Nanobody mutations against an Activator of Hsp90 ATPase homologue domain

This site posed a problem of mixed chemistry: aromatic and aliphatic side chains lay beside aspartates on the target's strands, with more acidic groups in the loops and helices. A binder had to cover the nonpolar surface without leaving buried polar groups unpaired. The target was an Activator of Hsp90 ATPase homologue 1/2-like C-terminal domain-containing protein, possibly just one domain of it. All structures and binding outcomes here were computed, with no measurements behind them.

Target sequence: MAENRTKITVEPGKQDIIIEREFDAPRELVFKALTRPELYAQWLGPHGFTTTIETFEPKNGGSWRYTQTDQEGNEFVFHGVNHEVSTERIISTFEFEGLPEPGHVLLDTLKLEELPGNRTKLTDQSVFQSVEDRDGMMQSGMEQGIKESYERLDKVLEKLKKE

Starting nanobody (VHH): QVQLVESGGGLVQPGGSLRLSCAASGFTVDTSLMTWVRQAPGKGPEWIAVIFQGEKSIRTDSTKGRFTISRDNAKNTLYLQMTSLKPEDTALYYCAKIGFFKGASSYRGPGTQVTVSS

In silico complex, binder last:
């Protein structure tokens, strides 16, 4: 039964995107999959992309940087700084490095809530500096790409439960 | 469905000019992150430049200003104006729509061939 649906809220004229998803795993395992680079690289990104982690410091004040490579060899590089990393909440910045002008940074707040039955609710709010930044960074098919990433995360979590 | 169709390529002599067009459907170029990419034989893809919402026309540092990326929102079309063409500009040229919220994605068309030779 496919009971864990990804809900994405994008209201016209607002500067944020809100993603909600439940997982059939305890919060500590979800947090592990979000904060271990070898796990993160296994699930992050749309189908057909390869993720390579250059820097990954899952702690307050730590930095991160990764490259996603599509099937045609195009490289997309991202980086950010963690303000807070805890099992309850991760707050970090996010920037795509390929724009002509730097500084199009968003603030990401990801919350993990424990649910009955050793399950977890993930809520991820990304706040852009403007409506223009938000709208310009979105793409058609992003909902499917996010769904695909979380489906891969489901598989990672199932493996972790068996370990 | 997102579709991108490039046109305007061909054979041109060194020093010549070409204007490539990228007709888009299934999305709005005006509010999208767009780029031109080229791939010469035996080489990996090379991003020429990225045009962001709010930029009507940009000159490309990667070509020392010889190329200009622009868009026409009424026609939902992206352009690459190339001047002072050199043999090293010979490549298959693609336009691409990129997205990077919660992971990278790109859609590109089949490309248009530019051949610069005597």
């Amino acid at each position: 039964m496919a009971e864990n649906r990804t809900k994405i809220t994008v209201e016209p004229g607002k500067q944020d995107i809100i993603i909600e998803r439940e997982f059939d795993a305890p919060r500590e395992l979800v947090f592990k999959a979000l904060t271990r680079p070898e796990l993160y690289a296994q699930w992050l990104g749309p189908h057909g992309f390869t993720t390579t982690i250059e820097t990954f410091e899952p702690k307050n004040g730590g930095s991160w940087r990764y490259t996603q490579t599509d099937q045609e060899g195009n490289e997309f590089v991202f980086h950010g700084v963690n303000h807070e990393v805890s099992t309850e909440r991760i707050i970090s910045t996010f920037e795509f490095e390929g724009l002509p002008e730097p500084g199009h940074v968003l603030l990401d707040t990801l919350k993990l809530e424990e649910l009955p039955g050793n399950r977890t609710k993930l809520t991820d709010q990304s706040v852009f500096q403007s409506v223009e930044d938000r709208d310009g960074m979105m793409q058609s098919g992003m909902e499917q790409g996010i769904k695909e990433s979380y489906e891969r995360l489901d598989k990672v979590l199932e493996k972790l439960k068996k370990e | 469905q997102v579709q991108l169709v490039e046109s305007g390529g061909g054979l041109v002599q060194p020093g010549g000019s070409l204007r490539l067009s990228c007709a888009a459907s299934g999305f709005t170029v005006d509010t999208s992150l767009m780029t031109w990419v080229r791939q010469a034989p035996g080489k990996g893809p090379e991003w020429i430049a990225v045009i962001f919402q709010g930029e009507k026309s940009i000159r490309t540092d990667s070509t020392k200003g010889r190329f200009t990326i622009s868009r026409d929102n009424a026609k939902n079309t992206l352009y690459l104006q190339m001047t002072s063409l050199k043999p090293e500009d010979t490549a298959l040229y693609y336009c691409a729509k990129i997205g990077f919220f919660k992971g990278a994605s790109s859609y590109r068309g089949p490309g248009t061939q530019v051949t610069v030779s005597s």

Numbering is sequential along each chain and follows no antibody scheme. Each trial was built on and compared with the reference, the best design up to that point, beginning with the starting nanobody.

1. Phe100Leu, Phe101Val and Ser105Leu, all in CDR3, reduced predicted binding. Binder Phe100 had rested against target Phe78, Phe94, Phe96 and Met137, while binder Phe101 reached a largely hydrophobic pocket including target Ile17, Ile19, Leu106 and Phe128. Removing both rings may have left too much space unfilled, but the variant had no reliable pose to confirm this.

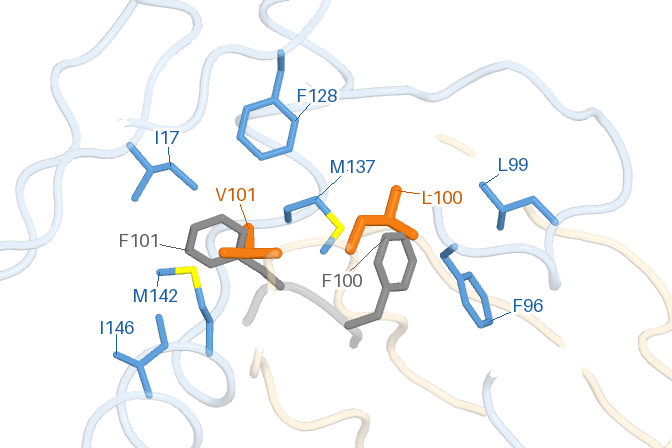
Phe101Val and Phe100Leu, with old side chains gray, new ones orange and target residues blue, including Ile17, Phe96, Phe128 and Met137. Only one of the repeated predictions is pictured each time, with dashes for its possible hydrogen bonds; some don't hold up in repeat predictions, and the text doesn't count them.

2. Gly54Tyr in CDR2 and Ala104Trp in CDR3 had a negative predicted effect. Binder Gly54 had no lasting contact, whereas Ala104 tucked against target Phe49, Phe76 and Phe78 and hydrogen-bonded through its backbone to target Gln68. Tryptophan may have overfilled a space suited to a methyl group, though its placement was uncertain.

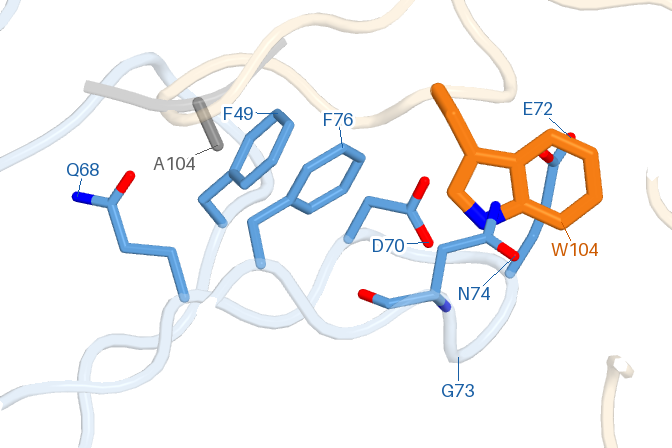
Ala104Trp overlaid on the reference pose, with target Phe49, Gln68 and Phe76.

3. With Phe100Tyr and Tyr107Phe in CDR3, predicted binding was reduced. Binder Tyr107 had only grazed target Ser140 and Gly141, so position 100 seemed the likelier cause. A hydroxyl buried among the target's phenylalanines would lose water without an obvious replacement partner. The new contacts could not be established.

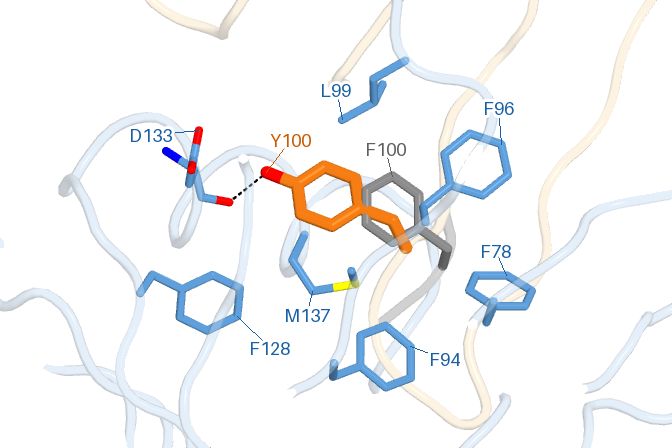
Phe100Tyr beside target Phe78, Phe94, Phe96 and Met137.

4. Ser32Asp in CDR1, with Phe100Ser and Ser105Glu in CDR3, also reduced predicted binding. The original serines made only marginal contact, but binder Phe100 had covered an aromatic patch that a small polar side chain would struggle to fill. Extra negative charge may also have suited this acidic site poorly. No dependable complex emerged to separate these explanations.

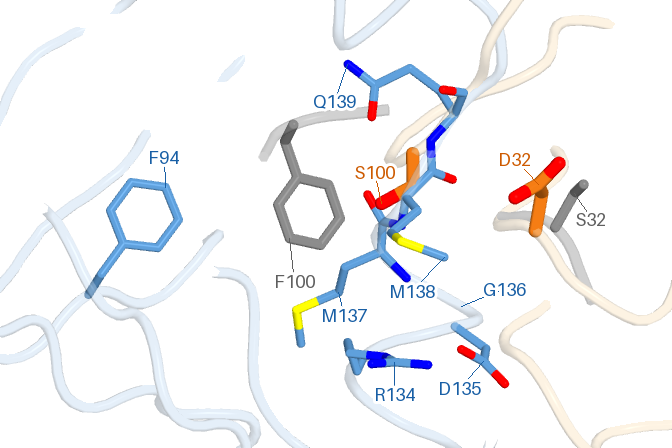
Phe100Ser and Ser32Asp on the reference pose, with target Phe94, Asp135, Gly136 and Met137.

5. The predicted effect of Gly99Arg and Lys102Pro in CDR3 was negative. Binder Lys102 had matched both sides of the site's chemistry, laying its hydrocarbon stem against target Ile19 and Ile146 and forming salt bridges with target Asp108 and Asp124. Proline cannot make those bridges and might have distorted the loop, although the variant's binding geometry remained unresolved.

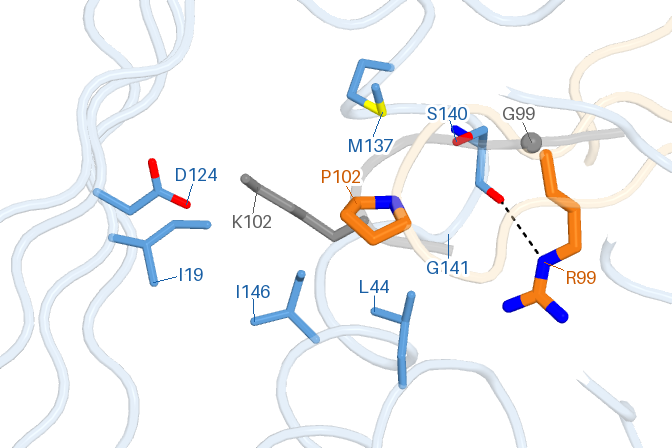
Lys102Pro and Gly99Arg with target Ile19, Asp124, Met137 and Ile146.

6. Combining Ser32Arg in CDR1 with Gly99Asp and Ser105Met in CDR3 reduced predicted binding. The replaced residues had only brushed the target, and the variant could not be placed reliably, so contacts did not explain the result. One possibility was that CDR3 needed glycine's backbone freedom at position 99.

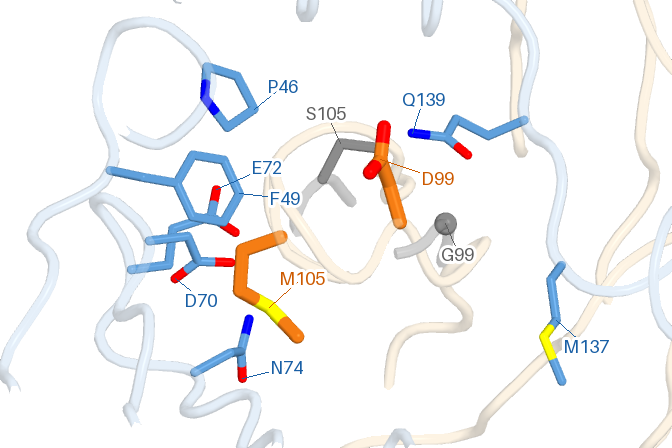
Ser105Met and Gly99Asp on the reference pose, with target Phe49, Met137 and Gln139.

7. Thr31Glu in CDR1, plus Lys97Gln and Gly99Asn in CDR3, had a negative predicted effect. The old contacts were again light and the new ones uncertain. Binder Thr31 had lain near target Asp135, which might repel a glutamate. Every variant replacing binder Gly99 had fared worse, but none had changed it alone.

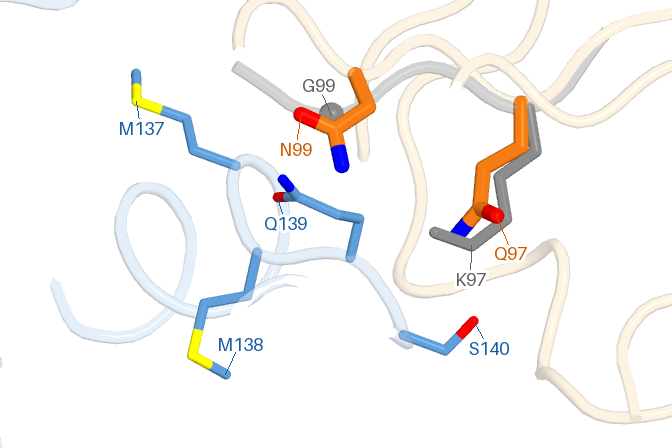
Gly99Asn and Lys97Gln on the reference pose, beside target Met137, Met138, Gln139 and Ser140.

8. Predicted binding was reduced by Phe101Arg and Lys102Ser in CDR3. Arginine put a charge where a ring had filled the target's hydrophobic pocket, and serine lacked the reach and charge to pair with target Asp108 and Asp124. Either could have dislodged the loop, and no convincing bound arrangement was found.

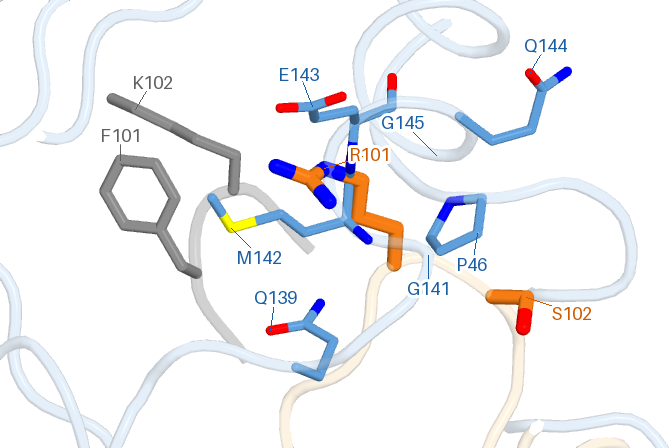
Phe101Arg and Lys102Ser on the reference pose, with target Pro46, Gln139, Met142 and Glu143.

9. Gly54Tyr in CDR2, now paired with Lys102Ile in CDR3, reduced predicted binding. Isoleucine kept the nonpolar character of lysine's stem but offered nothing to the target's aspartates. This suggested that the charge mattered, although the pose was doubtful and the tyrosine, also present in trial 2, could have shared the blame.

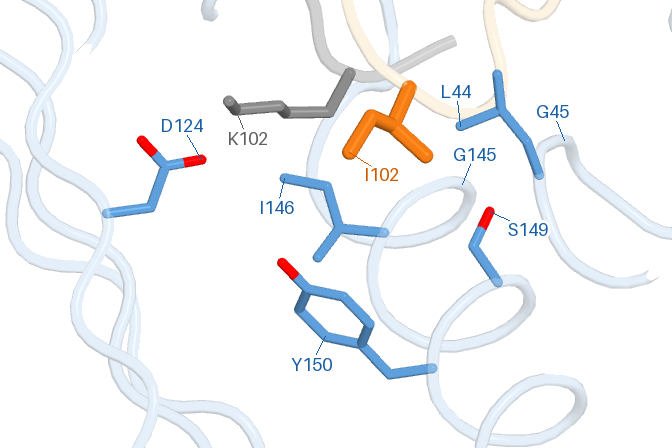
Lys102Ile with target Leu44, Asp124, Ile146 and Tyr150.

10. For Leu33His in CDR1 with Phe100Leu and Ser105Met in CDR3, the predicted effect was negative. Binder Leu33 had covered target Phe96 and Leu99, sharing the former with binder Phe100. A polar histidine and the loss of the neighboring ring may together have loosened this patch, but the model gave no trustworthy new contacts.

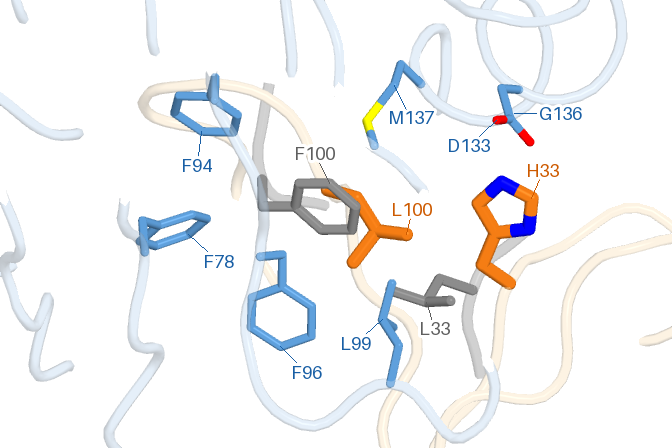
Phe100Leu and Leu33His with target Phe78, Phe94, Phe96 and Leu99.

11. Phe100Ile and Gly103Tyr in CDR3 left predicted binding essentially unchanged. Binder Ile100 touched target Phe96, Leu99 and Met137, giving up Phe78 and Phe94. Where glycine had made little contact, binder Tyr103 reached target Trp43, Leu44, Ile146, Ser149 and Tyr150. The nanobody shifted, gaining some contacts elsewhere while its Leu33 and Phe52 lost target Leu99. Gains and losses apparently balanced, and the starting design remained the reference.

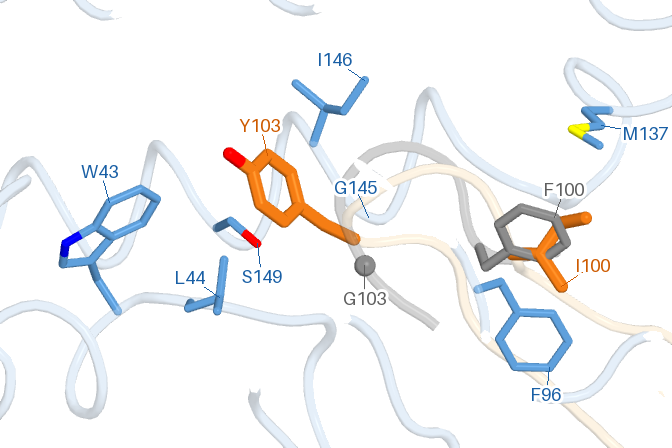
Phe100Ile and Gly103Tyr with target Trp43, Leu44, Phe96, Met137 and Ile146.

12. Phe52Asp in CDR2 and Ser105Val in CDR3 reduced predicted binding. The ring of binder Phe52 had spread across target Leu99, His104, Asp133, Gly136 and Met137. Aspartate would cover less of that surface and bring a like charge toward target Asp133, a plausible explanation that the uncertain pose could not confirm.

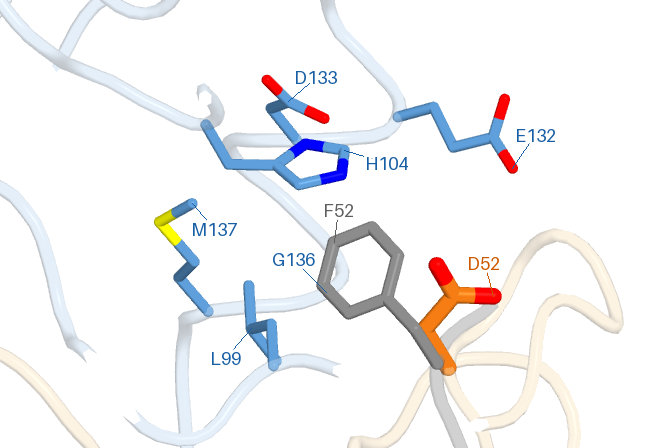
Phe52Asp on the reference pose, with target Leu99, His104, Asp133 and Met137.

13. Asp30Ser in CDR1 and Phe100Val in CDR3 greatly improved predicted binding, and both were carried into a new reference. Binder Val100 lost target Phe94 but kept Phe78, Phe96 and Met137, and its backbone now hydrogen-bonded to that of Met137. A compact, beta-branched side chain may have let the loop sit closer. In CDR2, Phe52 gained target Pro100, binder Lys56 met target Glu101, and binder Gln53 bonded to the backbone of target Glu132. Losses included binder Trp47's contact with target Phe96. Position 30 had no stable contact before or after, but removing its negative charge could also have helped.

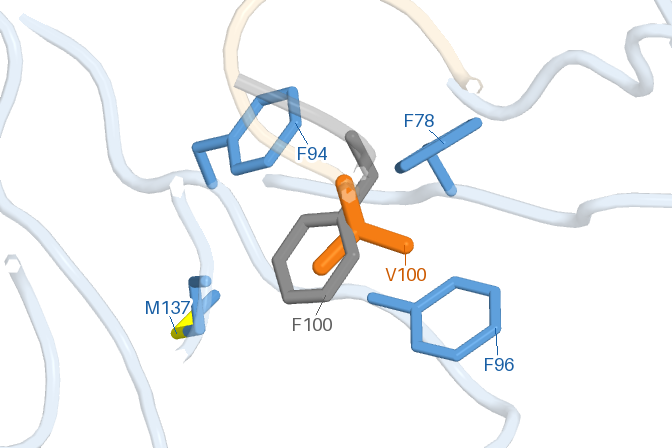
Phe100Val among target Phe78, Phe94, Phe96 and Met137.

14. Ser32Pro in CDR1, Val50Ile in CDR2 and Ala104Arg in CDR3 had a strongly negative predicted effect. As with tryptophan earlier, arginine probably outgrew alanine's niche among target Phe49, Phe76 and Phe78. Proline might also have strained CDR1, or isoleucine crowded target Pro100, which binder Val50 had touched. Without a credible pose, the cause stayed open.

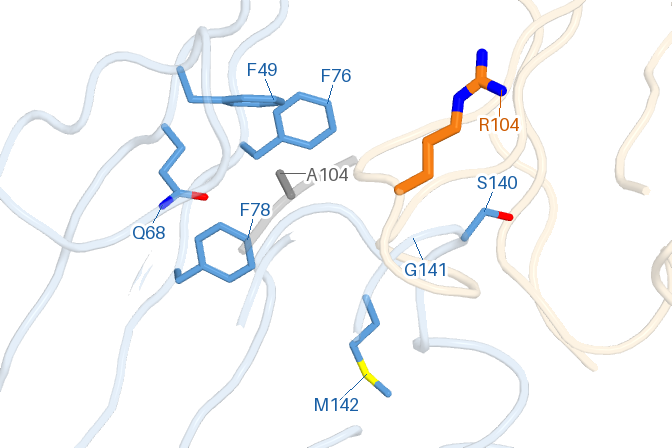
Ala104Arg on the reference pose, with target Phe49, Gln68, Phe76 and Phe78.

15. With Val29Ile in CDR1, Phe52Trp in CDR2 and Phe101Tyr in CDR3, predicted binding improved, and this variant became the reference. Binder Tyr101 preserved the ring's pocket contacts and its backbone bond to target Met137, while adding a hydrogen bond to target Ser126. The broader Trp52 kept its predecessor's contacts and also reached target Asp133, whereas binder Ile29 stayed off the interface. Elsewhere, binder Trp47 regained target Phe96 and binder Glu55 met target Pro100, as some other CDR2 packing was lost. The aromatic mutations were the likely contributors, but neither was tested alone.

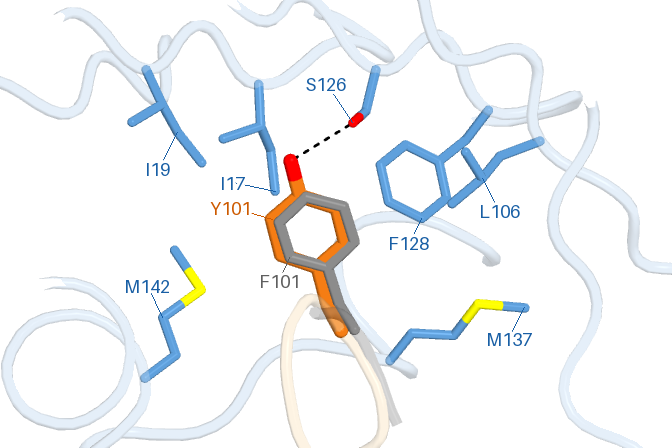
Phe101Tyr with target Ile17, Ile19, Leu106, Ser126 and Phe128.

16. Gln53Gly and Glu55Gly in CDR2 sharply reduced predicted binding. Binder Gln53 had hydrogen-bonded to target Asp133 and the backbone of Glu132. Binder Glu55 had lain against target Pro100, Glu101 and His104, hydrogen-bonding to the histidine. Neither glycine held a contact, and binder Arg59 also lost its bond to the backbone of target Leu99. The missing side chains, perhaps along with a floppier loop, probably accounted for the drop.

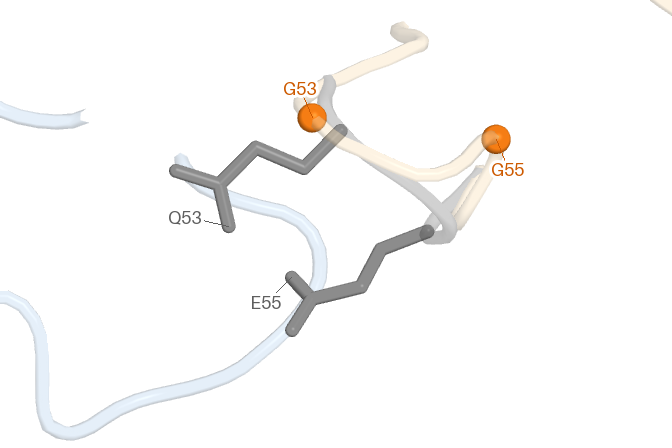
Glu55Gly and Gln53Gly, with the old binder laid onto the new pose and no target residue close enough to draw.

The best design overall came from trial 15. It carried Val29Ile, Asp30Ser, Phe52Trp, Phe100Val and Phe101Tyr, had a confidently modelled interface, and showed greatly improved predicted binding over the start.

Final sequence: QVQLVESGGGLVQPGGSLRLSCAASGFTISTSLMTWVRQAPGKGPEWIAVIWQGEKSIRTDSTKGRFTISRDNAKNTLYLQMTSLKPEDTALYYCAKIGVYKGASSYRGPGTQVTVSS

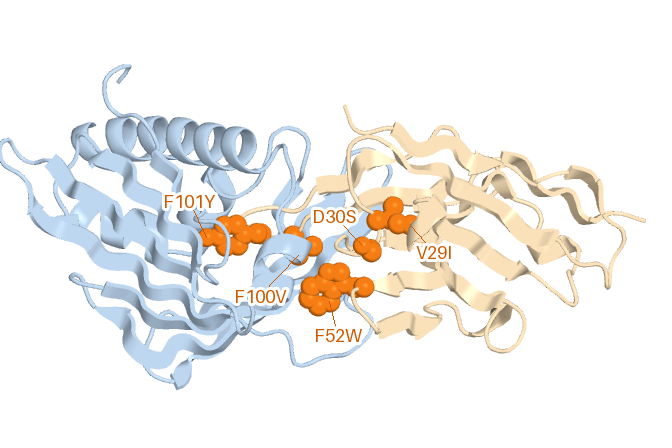
The final complex, with the target pale blue, the binder pale orange and side chains that differ from the start as orange spheres.

Because mutations always came in groups, the preferences at single positions remained inferences. In the binder's CDR3, the predictions favored a compact, beta-branched hydrophobe at 100, an aromatic ring at 101 with a hydroxyl for target Ser126, lysine at 102 for target Asp108 and Asp124, and a small residue at 104. In CDR2 they favored a broad aromatic at 52 and hydrogen-bonding side chains at 53 and 55. Binder Leu33 and framework Trp47 completed the nonpolar cover of target Phe96.

The predictions disfavored variants with polar groups at binder positions 33 or 100, aspartate at 52, arginine at 101, no charge at 102 or bulk at 104, as well as those that replaced Gly99 or cut both 53 and 55 back to glycine. The modelled site was best served by side chains sized to each hydrophobic patch, with polar groups placed where the target offered a partner.